The starting design is a nanobody of 115 residues, set against a MoaD/ThiS family protein from Ignisphaera aggregans. All structures and binding effects described here are computed, not measured.

Target sequence: MKKKICVKLKVLPPFTPNLKTIESMLHLEDGPTLAKLLTKASNQGILEINKLIEGDELKDNIVILINGKTIFDLKQELNDGDRVVIMPLAPGG

Starting nanobody: QVQLQESGGGLVQAGGSLRLSCAASGSISADWVVTWYRQAPGKQREWVATMASTGFRDYASSVEGRFTLSRDNAKNTVYLQMNSLKPEDTAVYYCNLFQHRTDYWGQGTQVTVSS

Co-folded model of the target and the binder:
């Protein structure tokens, strides 16, 4: 049985297509990583993944918080009920 | 080096208020994230609230509307105003400062809310 989880995602400008903050709940299947969350969110039009990632790494001007803790590793595993925030750190917000 | 000191905890009756402070000493970046966590005995640490230098503020649903983040840049201090306190808010509260890809932690301050 593959386990499913639910993650609450908040994405701030400029990473959303319409440059407005988007909040959504996403369901992920077994072995969910930050990378899988980002890919699914991009496929659903919640964020523009090419603004977040260069090659296999997050761009320098981005903060991703998982339950308030800054995470840089795209392979970071997610848990059911995790709260993920994607925002610019600065400058130019 | 950066050092954090939490203060403002104590004993308060339900419905009361406390103001926690997270004061940083040392060199503070223009770009930072301060996050409050809390941990009750026998429970996992839980996220409470986050403030970023950009003005971003976010709160756990259990505290939204009751807790408010603010800051005093001249004192390098972030405040957590806790209103309408409930017994379930009883915990040790920790602040975390993230800057220059490094996390700094304080020692924690005890908040006890009696019914």
């Amino acid at each position: 049985m593959k386990k499913k989880i639910c993650v609450k995602l908040k994405v701030l400008p400029p990473f959303t297509p319409n440059l407005k903050t988007i909040e959504s709940m996403l369901h992920l299947e077994d072995g969910p990583t930050l990378a899988k969350l980002l890919t699914k969110a991009s496929n659903q039009g919640i964020l523009e993944i090419n603004k977040l990632i260069e090659g296999d790494e997050l761009k320098d001007n981005i903060v991703i918080l998982i339950n308030g803790k800054t995470i840089f590793d795209l392979k970071q595993e997610l848990n059911d009920g995790d709260r993920v925030v994607i925002m610019p750190l600065a400058p130019g917000g | 080096q950066v050092q954090l000191q939490e203060s403002g905890g104590g004993l308060v009756q339900a419905g009361g208020s406390l103001r926690l402070s997270c004061a940083a000493s040392g060199s503070i970046s223009a770009d930072w994230v301060v996050t409050w966590y809390r941990q009750a005995p026998g429970k996992q640490r839980e996220w409470v609230a986050t403030m970023a230098s950009t003005g971003f503020r976010d709160y756990a649903s259990s505290v939204e509307g009751r807790f408010t983040l603010s800051r005093d840049n001249a004192k390098n201090t972030v405040y957590l105003q806790m209103n309408s306190l409930k017994p379930e808010d009883t915990a040790v509260y920790y602040c975390n400062l993230f800057q220059h890809r490094t996390d700094y932690w304080g020692q924690g301050t005890q908040v006890t809310v009696s019914s």

Numbering runs sequentially along each chain, without an antibody scheme. In CDR2, the binder's Phe56 lies on the target's strand residues Leu12, Val85 and Met87, and Asp58 forms a salt bridge with target Lys10. Thr35 in CDR1 and framework Tyr37 hydrogen-bond to the backbone of target Gly68, while framework Trp47 meets target Asn67 and Arg83. CDR3 covers the target's loop residues Thr70 and Phe72. Each round is compared with the parent, the best design so far.

## Round 1

Binder Trp32 grazes target Leu89, Phe98 rests on target Thr70 and Phe72, and Arg101 also meets Phe72. What does W32Y/F98W/R101I do?

It brings a large predicted loss. No reliable pose emerges, and the three mutations cannot be judged separately.

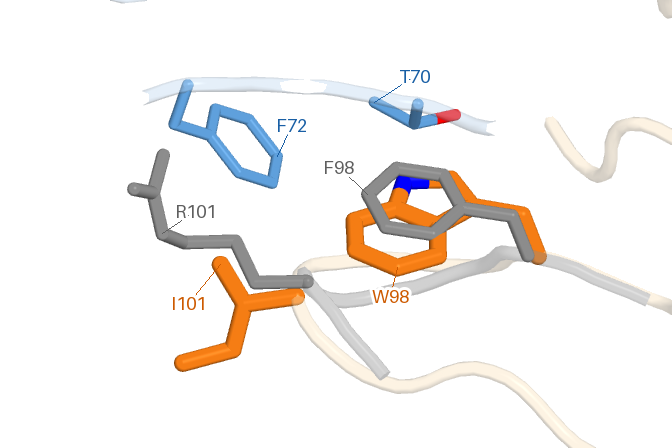
F98W/R101I overlaid on the parent's pose near target Thr70 and Phe72, with old side chains gray, new ones orange and target residues blue. In every panel, a dashed line is a polar contact in that particular model; the text counts only contacts that most of the models share.

## Round 2

Asp103 in CDR3 has no lasting contact with the target. Does D103V matter?

The variant ranks far worse and has no dependable pose. Contacts do not explain this, though the aspartate may support the loop's shape.

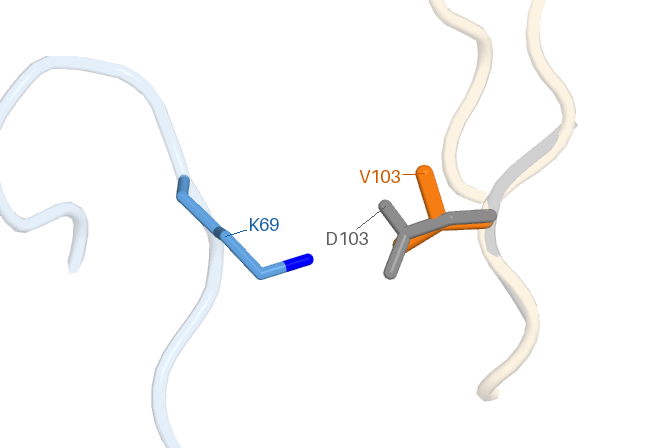
D103V overlaid on the parent's pose near target Lys69.

## Round 3

Val33 in CDR1 brushes target Leu65, Met87 and Leu89. In CDR2, Thr54 leans on target Leu89, and Tyr59 makes no steady contact. How does V33F/T54D/Y59V fare?

It underperforms badly in silico, leaving the pose uncertain. Crowding by Phe33 or a charge beside the leucine could contribute, but neither is isolated.

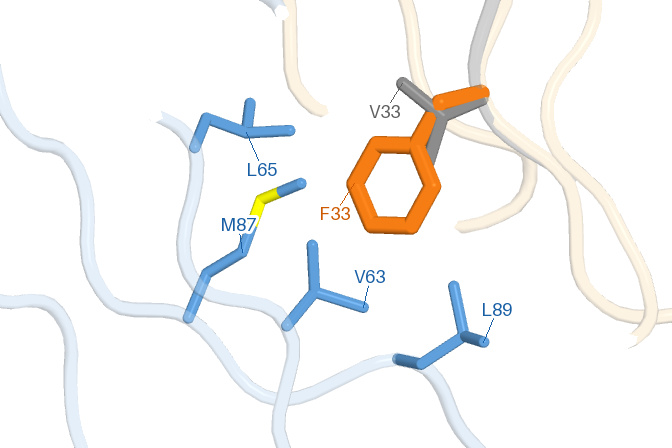
V33F overlaid on the parent's pose among target Val63, Leu65, Met87 and Leu89.

## Round 4

The binder's Phe56 covers target Leu12, Val85 and Met87. What follows from F56S?

Predicted affinity decreases sharply, and no convincing pose remains. A small polar serine probably cannot cover this hydrophobic patch.

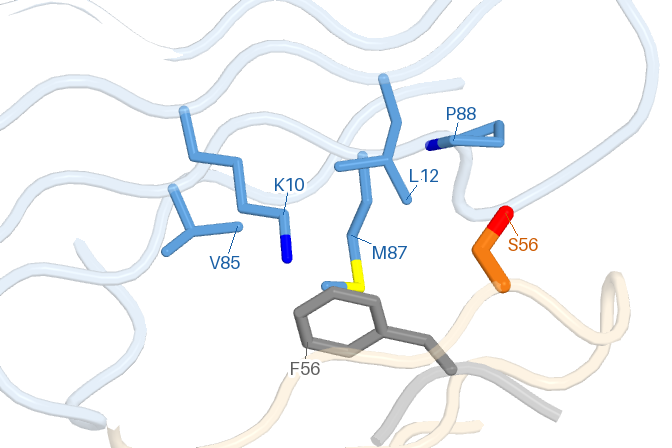
F56S beside target Leu12, Val85 and Met87.

## Round 5

F56Y/F98Y/H100G adds hydroxyls to the rings on the target's Leu12 patch and Thr70 loop, and removes a CDR3 histidine without steady contacts. Is it a better predicted binder?

It is a much poorer one, with no trustworthy pose. Burying a hydroxyl can be costly and glycine can loosen a loop, but the cause is unresolved.

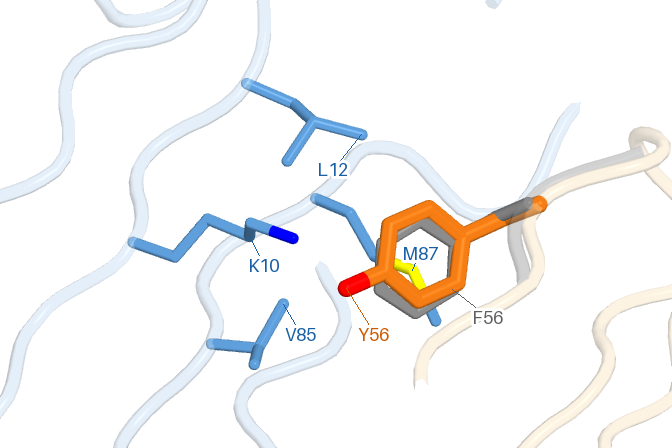
F56Y overlaid on the parent's pose near target Lys10, Leu12, Val85 and Met87.

## Round 6

T35L/F56M/F98Q replaces those same two rings, along with the threonine bonded to target Gly68. Where does it rank?

It ranks far below the parent and finds no settled pose. Leucine lacks threonine's hydroxyl and methionine lacks a flat ring, yet no single mutation can be blamed.

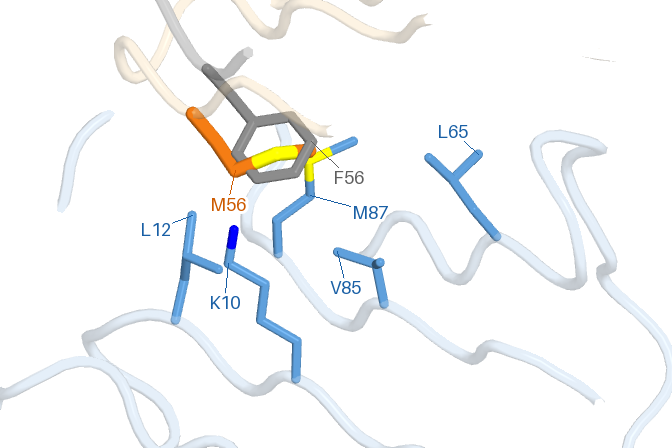
F56M near target Leu12, Leu65, Val85 and Met87.

## Round 7

D103M puts a long, flexible side chain in place of the binder's aspartate, which has no stable target partner. What happens?

The predicted loss is large, and the pose is unreliable. Two different hydrophobic replacements now suggest an indirect role for Asp103.

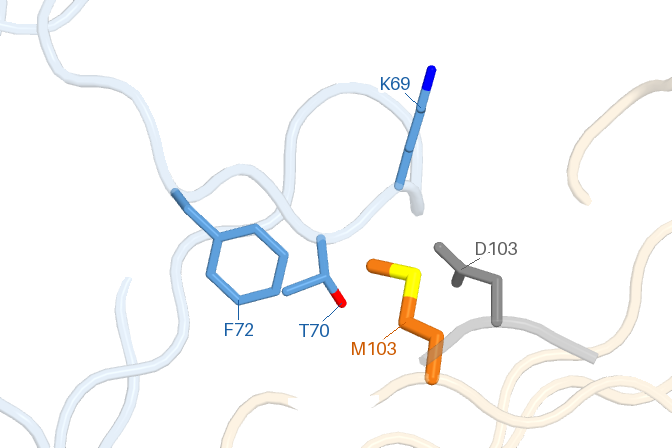
D103M near target Lys69, Thr70 and Phe72.

## Round 8

Binder Thr54 sits against target Leu89. What comes of T54V, which trades a hydroxyl for a methyl?

The variant ranks worse. Val54 lies against target Pro88 and Ala90 instead, so this edge may suit a small polar group better.

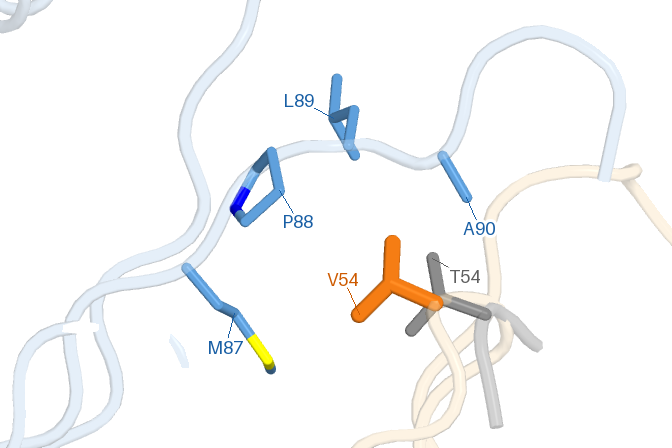
T54V beside target Pro88, Leu89 and Ala90.

## Round 9

Asp31 in CDR1 also touches target Leu89. Does reversing its charge with D31R change anything?

Predicted affinity is essentially unchanged, and the parent stays. Arg31 hydrogen-bonds to the Leu89 backbone and lies along target Leu89, Ala90 and Pro91, while binder Ala30 reaches target Gly92. Contacts with this probably mobile tail may be worth little.

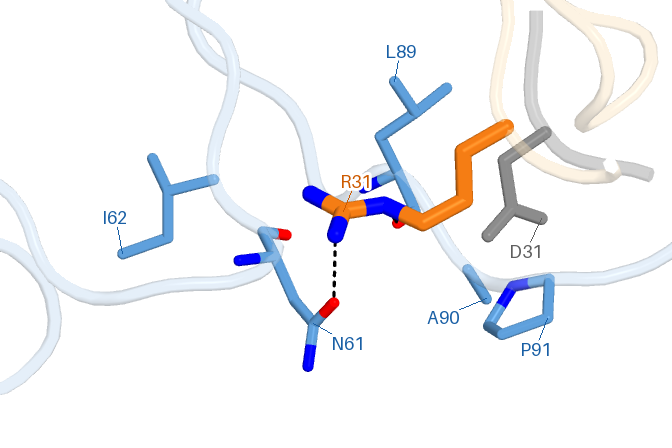
D31R near target Leu89, Ala90 and Pro91.

## Round 10

Thr50 in CDR2 only skims target Leu65 and Gly68. What is the effect of T50A?

A large predicted loss follows, with no credible pose. Such light contacts hardly explain it, though threonine may fill space or brace neighbouring binder residues.

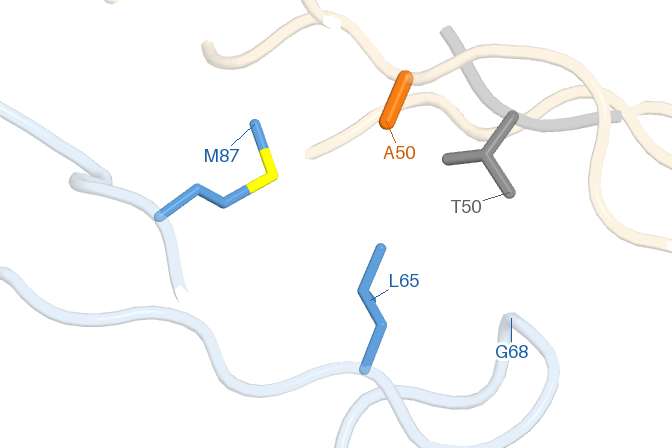
T50A near target Leu65, Gly68 and Met87.

## Round 11

Binder Val33 sits at the limit of contact with target Leu65, Met87 and Leu89. How does V33I compare?

It outperforms the parent in silico and takes its place. Ile33 nestles against target Val63 and Met87. One extra carbon probably fills a hydrophobic gap without the bulk of phenylalanine.

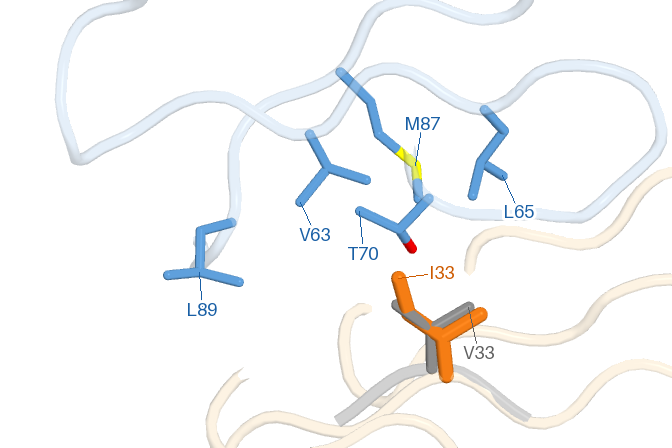
V33I among target Val63, Leu65, Met87 and Leu89.

## Round 12

The binder's Phe98 rests on target Thr70 and Phe72. What does F98Q do by itself?

Predicted affinity increases, and the mutation is carried forward. Gln98 hydrogen-bonds to the backbone of target Gly68 and Thr70 and to the Thr70 side chain, while binder Tyr37 loses its bond to Gly68. The amide seems to satisfy polar loop atoms that a ring only covers. The loss in round 6 therefore probably came from the accompanying mutations, although the parent also differed.

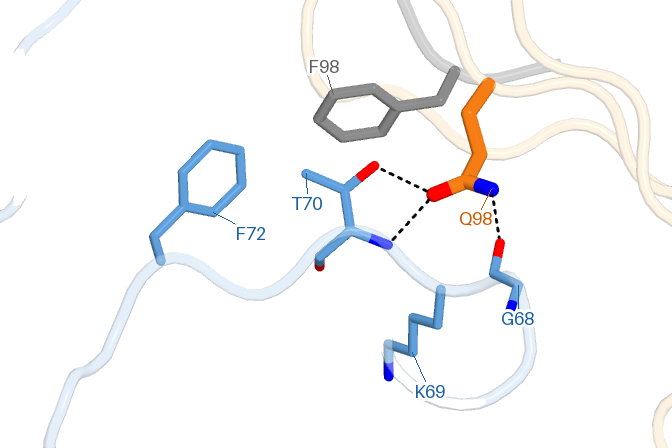
F98Q beside target Gly68, Lys69, Thr70 and Phe72.

## Round 13

Binder Asp58 now forms salt bridges with both Lys10 and Arg83 of the target. How does D58W rank?

It ranks far worse, without a reliable pose. Tryptophan removes the negative charge and probably crowds the two basic side chains.

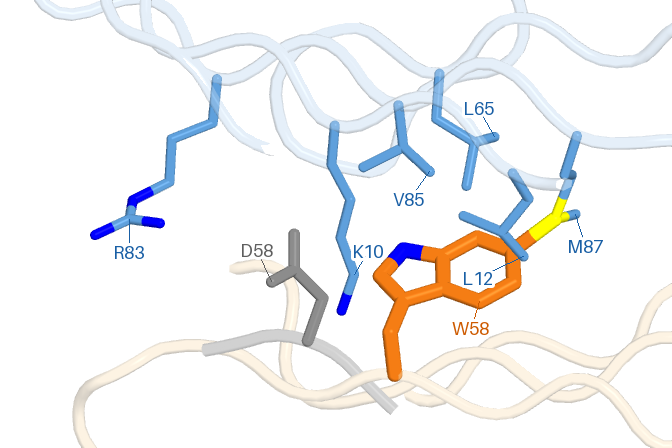
D58W near target Lys10, Arg83 and Val85.

## Round 14

D58E keeps the charge facing target Lys10 and Arg83 and extends it by one carbon. What is the result?

This too is a much poorer predicted binder, with an uncertain pose. The site seems to require aspartate's short reach as well as its charge.

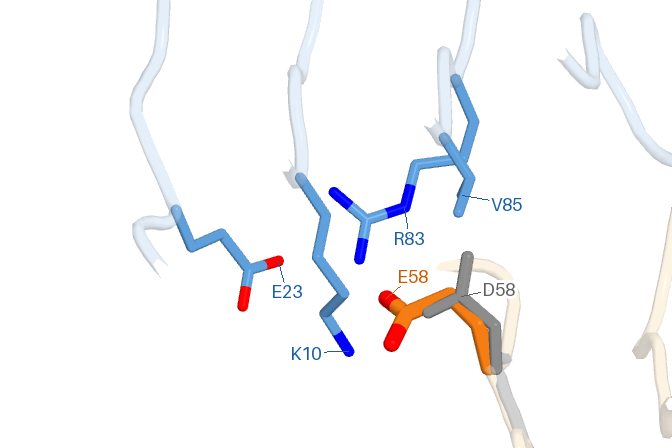
D58E overlaid on the parent's pose near target Lys10, Glu23 and Arg83.

## Round 15

Binder Asp31 now only grazes target Leu89 and Ala90, Arg57 brushes target Lys10, and His100 has no steady partner. What does D31I/R57L/H100L bring?

It gives a predicted gain and becomes the parent. The contacts offer little explanation: Ile31 skims Leu89, Leu57 skims Lys10, and Leu100 still has no lasting contact. Removing a positive charge near Lys10 might help, but the credit belongs to the set.

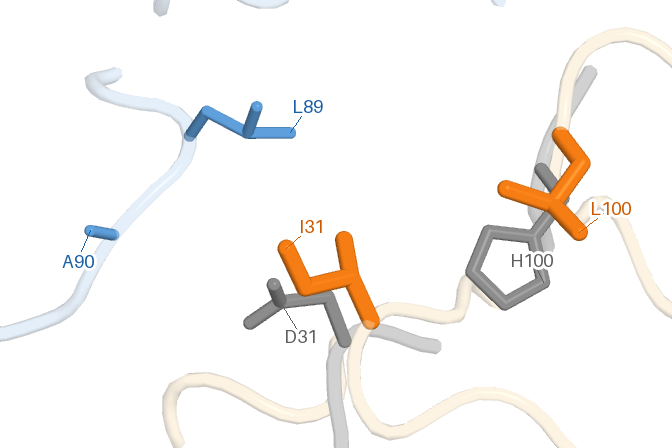
D31I/H100L with target Leu89 and Ala90.

## Round 16

In this parent, Phe56 spans target Lys10, Leu12, Val85 and Met87. How does F56A fare?

Predicted affinity falls steeply. Ala56 reaches only target Met87 and Pro88. Binder Thr35 and Tyr37 lose their hydrogen bonds to the backbone of target Gly68 and Asn67, despite new contacts from binder Ile33 and Trp47. The ring probably holds the whole interface in register.

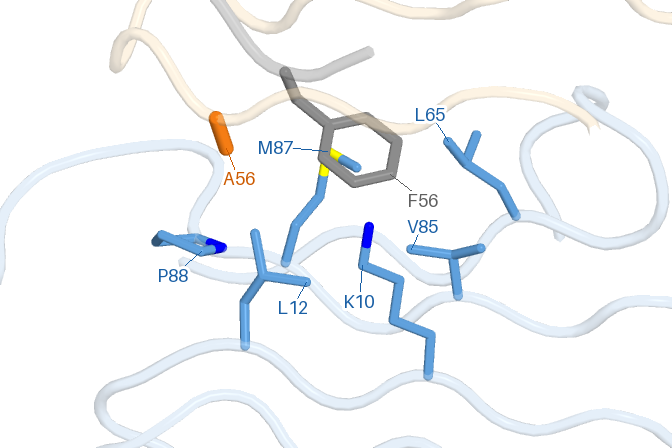
F56A near target Leu12, Val85, Met87 and Pro88.

## Round 17

Binder Ile31 makes glancing contact with target Leu89. Does moving its branch point with I31L make a difference?

The two rank about level, so Ile31 stays. Leu31 sits more firmly on Leu89, again suggesting that added contact here counts for little.

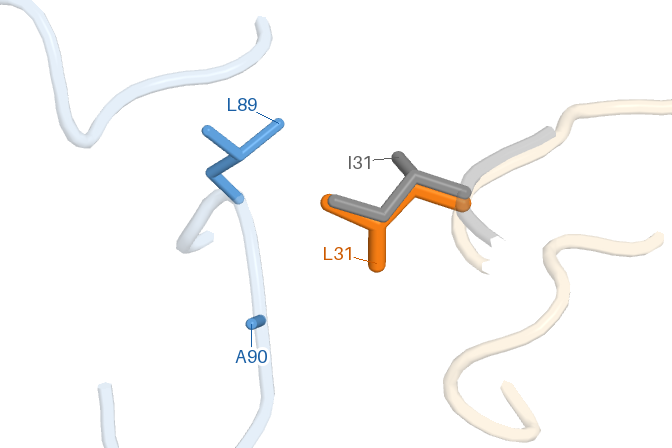
I31L beside target Leu89 and Ala90.

## Round 18

Binder Ile31 skims target Leu89, Gln98 bonds to target Gly68 and Thr70, and Asp103 now brushes target Lys69. What about I31H/Q98F/D103N?

The combination underperforms in silico and is set aside. His31 meets target Leu89 and Ala90, Phe98 returns to target Thr70 and Phe72, and Asn103 has no steady contact. Binder Tyr37 regains its bond to Gly68. Losing glutamine's hydrogen bonds is a plausible cost, consistent with round 12, but the other mutations may contribute.

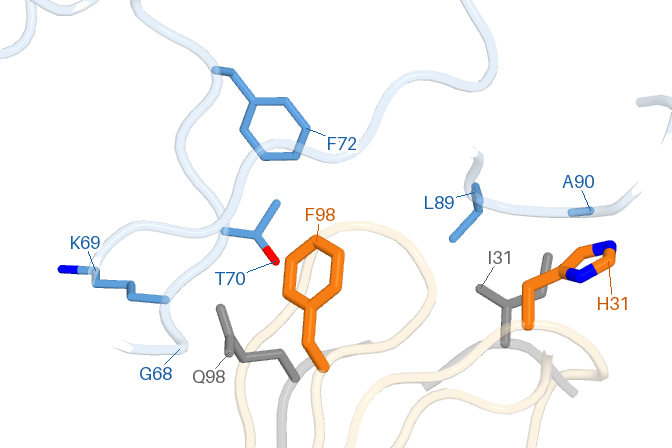
Q98F/I31H near target Gly68, Thr70, Phe72, Leu89 and Ala90.

## The final design and its target

The best design comes from round 15 and carries D31I/V33I/R57L/F98Q/H100L. It ranks far better than the start, with a confidently predicted interface.

Final nanobody: QVQLQESGGGLVQAGGSLRLSCAASGSISAIWIVTWYRQAPGKQREWVATMASTGFLDYASSVEGRFTLSRDNAKNTVYLQMNSLKPEDTAVYYCNLQQLRTDYWGQGTQVTVSS

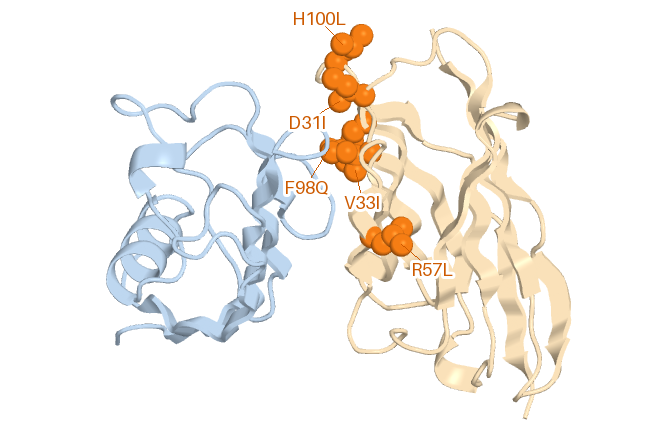
The final complex, with the target pale blue, the binder pale orange and side chains that differ from the start as orange spheres.

What does this target want? On its strands, the predictions favor phenylalanine at binder position 56 over target Leu12, Val85 and Met87, and a short carboxylate at 58 between target Lys10 and Arg83. Isoleucine at binder position 33 suits the neighbouring hydrophobic surface.

Along the target loop from Asn67 to Thr70, they favor hydrogen-bonding partners: the binder's Thr35, Tyr37 and Gln98. Binder Trp47 on target Asn67 and Arg83, Arg101 on target Phe72, and Ser61 bonded to target Lys8 complete the modelled interface.

The predictions argue against shrinking the binder's Phe56 or Thr50, enlarging Asp58, or making Thr54 or Asp103 hydrophobic. Extra contacts with the target's tail from position 31 bring no predicted gain on their own.